# Substitutions in a minibinder against a TIR domain

The target was a Toll/interleukin-1 receptor (TIR) domain-containing protein from Oculatella sp. FACHB-28.

Target sequence: MFVASAPHLDSSTDGTDQDVFISYSRADKTFVKSLYEKLSATGRGAWVDWEDIPITAEWWREIEAGIESTNTFVFIISPASVQSKVCRQEIDHAVFNHKRLLPIVWREGFEQEQVHPALRRHNWLFFRESDDSDQALQSLINVSSG

Starting 85-residue minibinder: GPFMKGKVKLDKKKNSLILNIEDKNGKKKEVEIEIPKGLKSLDELMKSQASKIKKEVKKVDPSDETGDLLRDLYYDLEVVFEKAQ

Structure prediction before any mutation:
């Protein structure tokens, strides 16, 4: 169940479910696109910032609003994402707003100390290349509804 | 593997923001962003030149990691831009 489970939500909205925000490194964008499409196919939407380069001062306010409008904050853990300053800022904002945190490991090769402290206190889901992506997706859906 | 790194500086002679980029192979490259006379804010620069900036940065390194780099450097760009005013 997600915050958007209120009985008055318009079910005809473009399949966007505001329960999930996805924070990721642009190095992992292809995986995130695949995950986004699979979530959409199951009736769940995600708020994702697809832009590579910020083009307005409002970009950070748009990110903050996206995080605030969702119940679950998903962070895609990879060697690239643990080094991203913007991802750290997104995590900080999610923590400040008391969002449910759902860490997902896409690629290993990072040091545990590189992972944001708030995420280390949570169980991590694994979508590594060796993992069955359909089973991992179902686990994400199950965990994100708690 | 190594990831892209970057710094921002001001070239007062050219009235330009200079992105010094180290690509994932350790090679150092420079991207120049000229500041038109009379332009008042980084927002105006980005609104008017974002496509050009994306193109110039991708010429240096076409990898997906350039998006992370520019997002991480946005605040530094603003600080250095203010020094050019």
């Amino acid at each position: 169940m997600f915050v958007a489970s209120a009985p008055h939500l318009d079910s005809s909205t473009d399949g966007t479910d505001q329960d999930v925000f996805i924070s990721y490194s642009r190095a992992d964008k292809t995986f995130v696109k695949s995950l986004y499409e699979k979530l959409s196919a199951t009736g769940r939407g995600a708020w994702v910032d697809w832009e590579d380069i910020p083009i307005t001062a409002e970009w950070w306010r748009e990110i903050e609003a996206g995080i605030e409008s969702t119940n679950t904050f998903v962070f895609i853990i990879s060697p690239a994402s643990v080094q991203s300053k913007v991802c750290r800022q997104e995590i900080d904002h999610a923590v400040f707003n008391h969002k449910r945190l759902l860490p997902i490991v896409w690629r290993e090769g990072f040091e545990q100390e590189q992972v944001h402290p708030a995420l280390r206190r949570h169980n991590w889901l694994f979508f590594r290349e060796s993992d069955d992506s359909d089973q991992a997706l179902q686990s994400l859906i199950n965990v994100s509804s708690g | 593997g190594p990831f892209m790194k970057g710094k921002v500086k001001l070239d007062k002679k050219k009235n330009s923001l200079i992105l010094n980029i180290e690509d994932k192979n350790g090679k150092k490259k420079e991207v120049e962003i000229e500041i038109p006379k009379g332009l008042k804010s980084l927002d105006e620069l980005m609104k008017s030149q974002a496509s050009k900036i994306k193109k110039e940065v991708k010429k240096v390194d076409p990898s997906d990691e350039t998006g992370d780099l520019l997002r991480d450097l946005y605040y530094d760009l603003e600080v250095v831009f203010e020094k050019a005013q």

The target's site combined loops, including Ser25 to Ala27 and Asp49 to Ala57, with helical residues such as Trp59, Trp60, Lys85, Val86 and Gln89. Every structure and binding outcome here came from prediction, and none from experiment. Each round modified the parent, meaning the best design so far, and was compared with it.

## Round 1: F3V, D43L and D72N

Combining F3V, D43L and D72N gave a design predicted to bind more weakly. In the parent, loop residue Phe3 lay against target Pro79, Ala80 and Gln83. Asp43 in helix 1 hydrogen-bonded to the target backbone at Ala57, and Asp72 in helix 2 did so at Lys85 and Val86. The variant could not be placed reliably, leaving the cause unresolved.

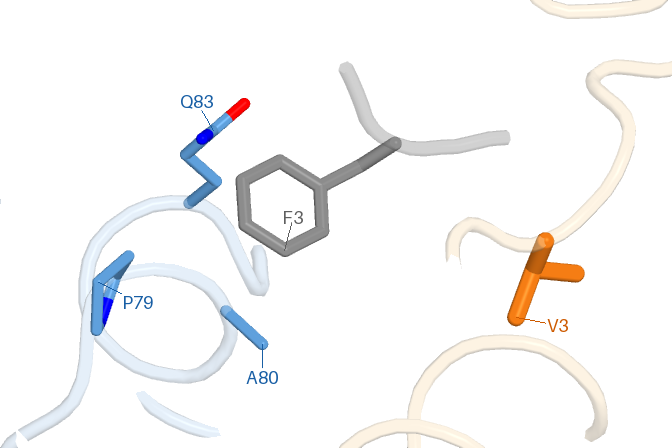
F3V overlaid on the parent's pose near target Pro79, Ala80 and Gln83, with the old side chain gray, the new one orange and target residues blue. These views use one predicted model apiece and draw its polar contacts as dashes; only those that persist from model to model count as bonds in the text.

## Round 2: F3W, E65S and D68F

With F3W, E65S and D68F, the design underperformed in silico. Loop residue Glu65 had touched target Ala27, while Asp68 in helix 2 had hydrogen-bonded to target Ser25 and the Arg26 backbone. Phenylalanine cannot replace those bonds, a possible explanation, although the variant's pose was uncertain.

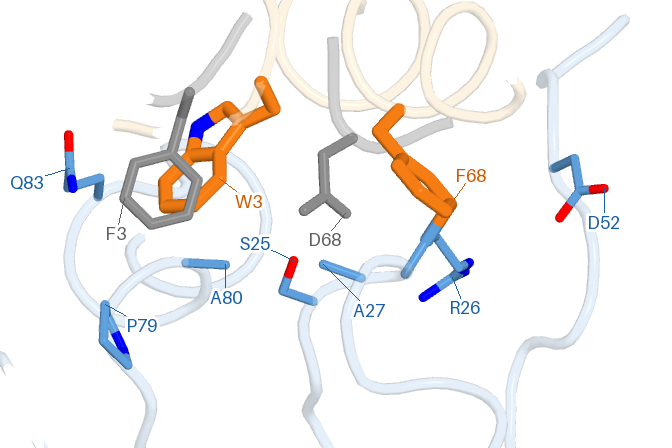
F3W and D68F with target Ser25, Arg26, Ala27, Pro79, Ala80 and Gln83.

## Round 3: K47A

K47A, in helix 1, was expected to make a weaker binder. The lysine had only grazed target Ile55 and Thr56, so its contacts did not explain the result or the lack of a dependable pose.

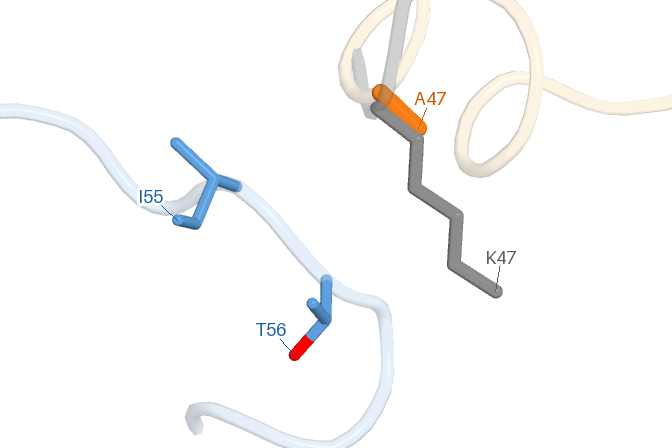
K47A overlaid on the parent's pose beside target Ile55 and Thr56.

## Round 4: Y74V and E78Y

The helix 2 pair Y74V and E78Y was predicted to bind far more tightly. Val74 kept the tyrosine's contact with target Pro54 but not with Trp59. Whereas Glu78 had no stable partner, Tyr78 rested on target Thr56 and Ala57 and hydrogen-bonded to the Thr56 backbone. The binder's unchanged Tyr75 also gained packing on target Trp60 and a hydrogen bond to Gln89, suggesting that the helix had settled more favorably. Both substitutions were carried forward.

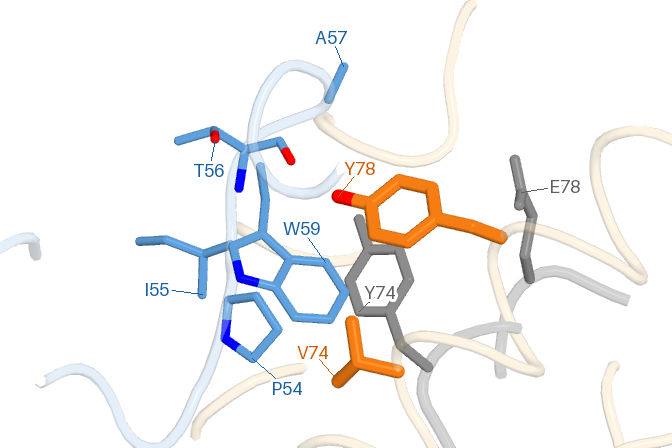
Y74V and E78Y with target Pro54, Thr56, Ala57 and Trp59.

## Round 5: D43L and R71V

D43L with R71V underperformed badly in silico. Arg71, in helix 2, had formed salt bridges with target Asp49 and Glu90 and packed against Arg26, Trp59 and Val86. Valine lacks that charge and reach, and leucine lacks the hydrogen-bonding side chain of Asp43. Either loss could have mattered, but no trustworthy pose emerged.

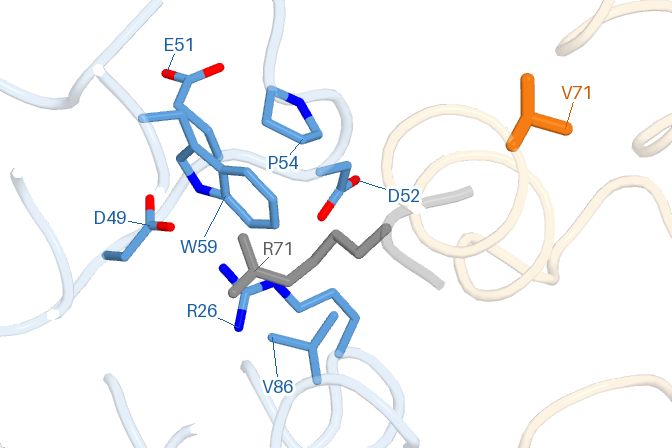
R71V overlaid on the parent's pose near target Arg26, Asp49, Trp59 and Val86.

## Round 6: D68W, D72G and Y75L

A much weaker binder was expected from D68W, D72G and Y75L. These helix 2 substitutions removed both aspartates that bonded to the target backbone, along with the tyrosine that met target Trp59, Trp60 and Gln89. Glycine also tends to destabilize helices. The binding mode was uncertain, and the effects could not be separated.

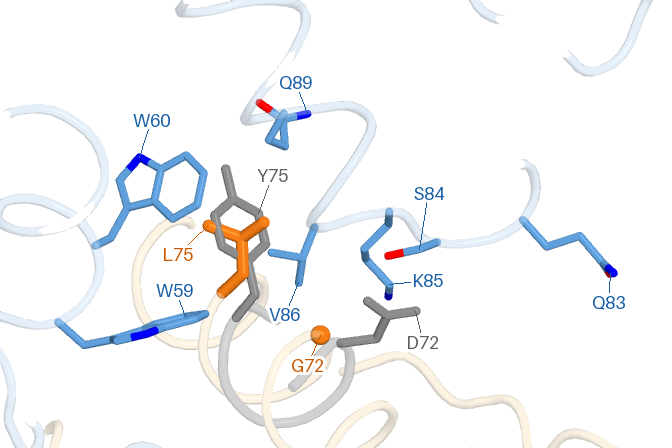
Y75L and D72G with target Trp59, Trp60, Lys85, Val86 and Gln89.

## Round 7: F3I, K54R and R71K

F3I, K54R and R71K left predicted binding essentially unchanged, and the parent was retained. Ile3 kept only the contact with target Gln83, while Arg54 in helix 1 lay against target Ile53 as the lysine had. Lys71 preserved the salt bridge to target Asp49 but not Glu90, suggesting that another long, positive side chain could serve there.

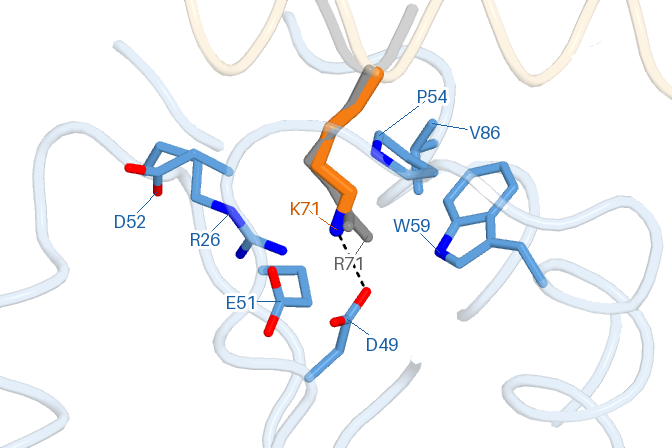
R71K with target Arg26, Asp49, Pro54, Trp59 and Val86.

## Round 8: R71P

On its own, R71P was predicted to bind far more weakly. Proline still touched target Arg26 and Trp59, but the salt bridges disappeared, and binder Phe3 lost contact with target Pro79 and Ala80. Both the missing charge and proline's tendency to distort a helix probably contributed.

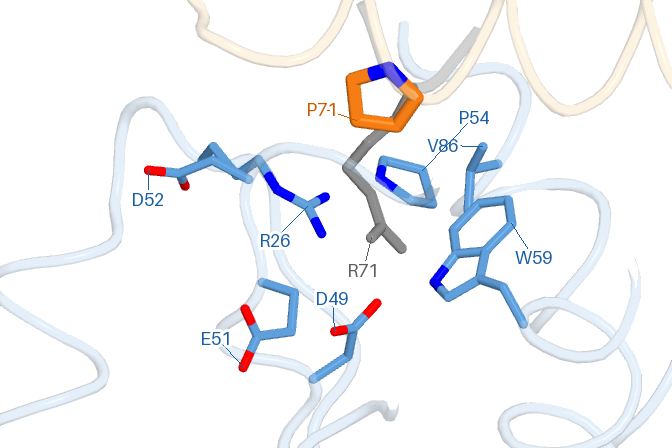
R71P with target Arg26, Asp49, Trp59 and Val86.

## Round 9: F3V and L70W

The variant carrying F3V and L70W underperformed in silico. In helix 2, Trp70 extended the leucine's packing from target Ile53 to Pro54. However, Val3 merely brushed target Gln83, and binder Asp43 and Val74 lost packing contacts. The larger ring may have displaced its neighbors, or the smaller Val3 may have cost too much contact.

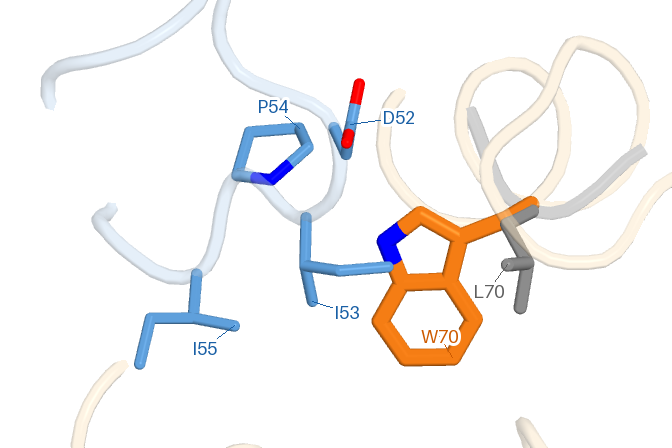
L70W with target Asp52, Ile53, Pro54 and Ile55.

## Round 10: D68E and Y75N

Together, D68E and Y75N were expected to yield a far weaker binder. Glutamate kept the charge but added length, which might have upset the hydrogen bonds to target Ser25 and Arg26. Asparagine offered no ring to set against the target's tryptophans. Without a reliable pose, neither explanation could be confirmed.

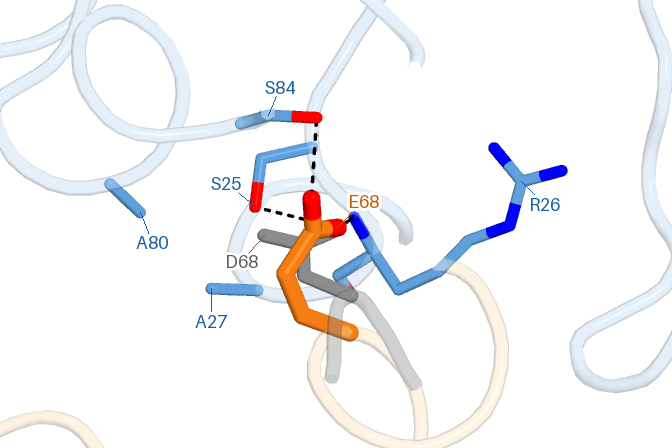
D68E with target Ser25, Arg26 and Ala27.

## Round 11: Y78Q

Y78Q outperformed the parent in silico. The tyrosine's contacts with target Thr56 and Ala57 gave way to a hydrogen bond with Trp59 and packing on Trp60, and binder Arg71 regained contact with target Pro54. A slimmer, flexible amide apparently suited the space beside the tryptophans. This variant became the parent.

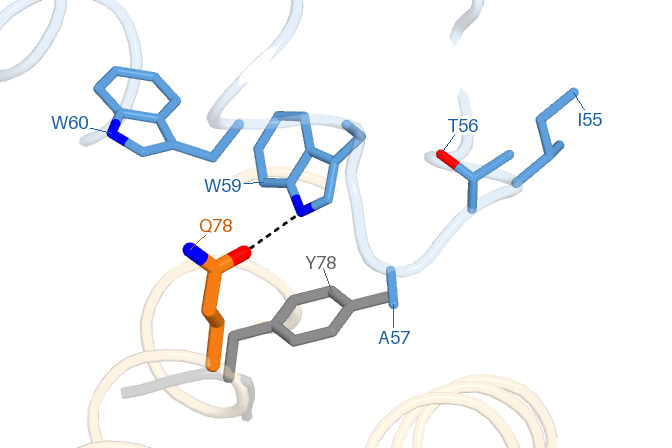
Y78Q with target Thr56, Ala57, Trp59 and Trp60.

## Round 12: D68L and D72E

Predicted binding was much weaker with D68L and D72E. Leucine could not reproduce the side-chain hydrogen bonds of Asp68, and glutamate may have been too long to meet the backbone of target Lys85 and Val86. The variant's placement remained doubtful.

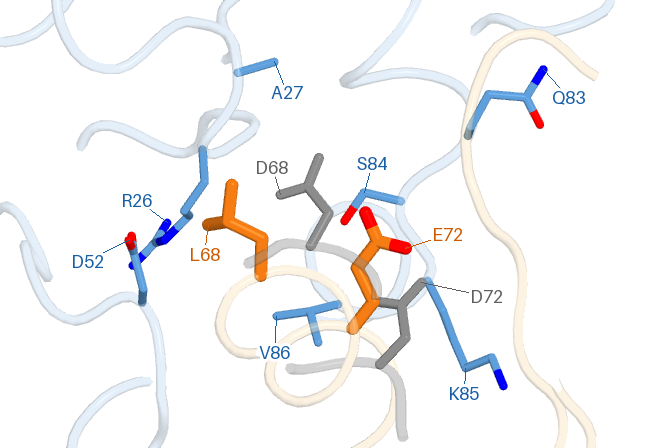
D68L and D72E overlaid on the parent's pose near target Arg26, Lys85 and Val86.

## Round 13: D68T, R71D and Y75M

D68T, R71D and Y75M produced a design that underperformed by a wide margin in silico. Arg71 had paired with target Asp49, touched Asp52 and bonded to the Glu51 backbone, so an aspartate would probably have been repelled. The carboxylate at binder position 68 and the ring at 75 were also gone, and no convincing pose was found.

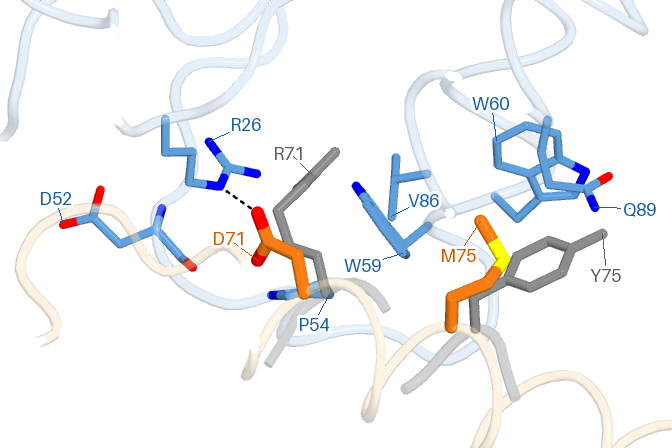
R71D and Y75M with target Arg26, Asp52, Trp59, Trp60 and Gln89.

## Round 14: D43P and D72N

The pairing of D43P and D72N was predicted to bind far more weakly. Pro43 still touched target Ala57 but lost the hydrogen bond. Asn72 retained the bonds to the target backbone, though without a negative charge beside Lys85, and binder Gly6 lost its backbone hydrogen bond to that lysine. The missing charge, the proline in helix 1, or both could have been responsible.

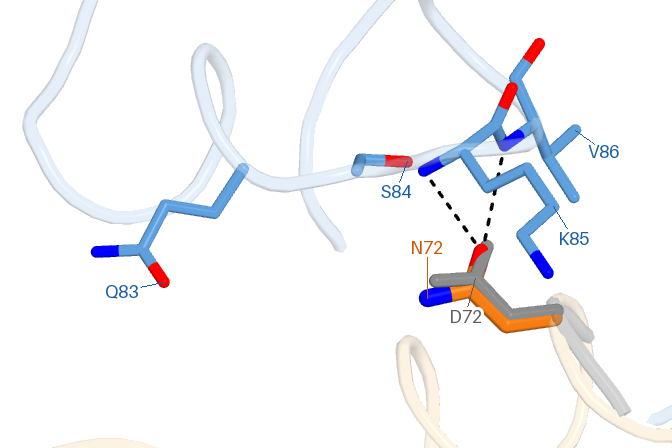
D72N with target Gln83, Ser84, Lys85 and Val86.

## Round 15: G67D

A weaker binder was expected from G67D in helix 2. Glycine had scarcely reached target Arg26 and Asp52, whereas aspartate packed against both, bringing its negative charge close to that of Asp52. Repulsion may have contributed, as may the loss of the bond between binder Gly6 and target Lys85.

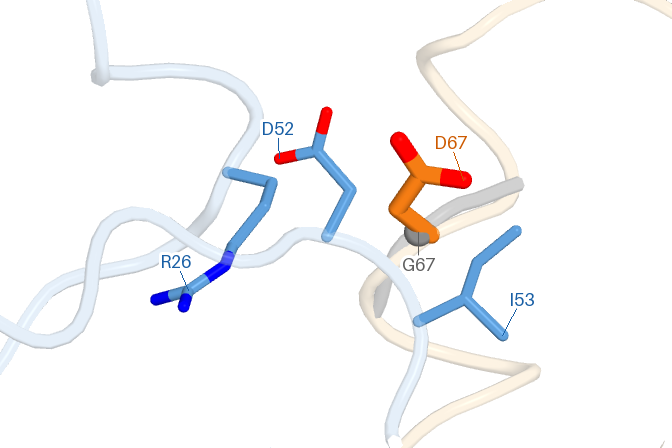
G67D with target Arg26, Asp52 and Ile53.

## Round 16: G67E, V74M and E82K

With G67E, V74M and E82K, all in helix 2, the design was predicted to bind more tightly. Glu67 met target Arg26 and Asp52 as aspartate had, so a nearby like charge was not prohibitive, perhaps because the longer side chain could adjust. Met74 packed on target Pro54, dropping valine's contact with Trp59, and position 82 had no lasting partner before or after. Binder Met46 gained packing along target Pro54, Ile55 and Thr56, while Gln78 lost its hydrogen bond to target Trp59. No single substitution could be credited, and all three were kept.

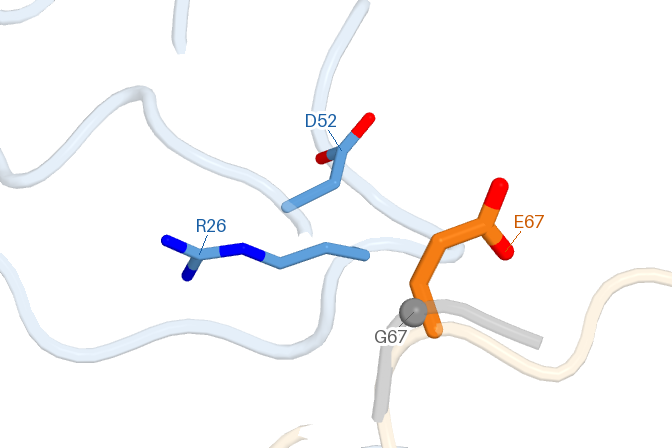
G67E with target Arg26 and Asp52.

## The final design

The round 16 variant was the best overall. It differed from the start by G67E, Y74M, E78Q and E82K, had a confidently modelled interface, and was expected to be a far stronger binder.

Final sequence: GPFMKGKVKLDKKKNSLILNIEDKNGKKKEVEIEIPKGLKSLDELMKSQASKIKKEVKKVDPSDETEDLLRDLMYDLQVVFKKAQ

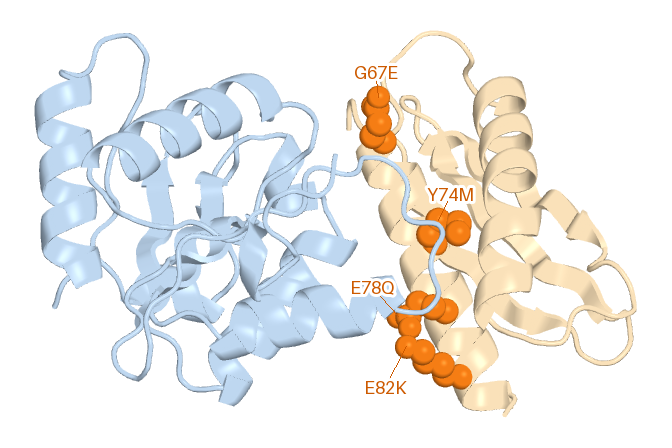
The final complex, with the target pale blue, the binder pale orange and side chains that differ from the start as orange spheres.

## What the target wants from a binder

The predictions favored an interface carried by helix 2. Its polar core was Asp68 against target Ser25 and Arg26, a long positive side chain at 71 against target Asp49, and Asp72 against the backbone of target Lys85 and Val86. Binder Tyr75 supplied a ring for target Trp59 and Trp60 and a hydroxyl for Gln89. Every variant altering 68, 72 or 75 underperformed in silico, although none changed one of these positions alone.

Around this core, the models favored glutamine over tyrosine at 78 and accommodated valine or methionine at 74, against target Pro54. Binder Met46 and Leu70 covered the target's Ile53 to Thr56 loop, Asp43 bonded to the target backbone at Ala57, and Phe3 lay on target Pro79, Ala80 and Gln83.

The predictions argued against proline at 71, aspartate at 67 and alanine at 47, each tested alone. They also disfavored combinations that removed the positive charge at 71 or replaced the interface aspartates, even with similar side chains.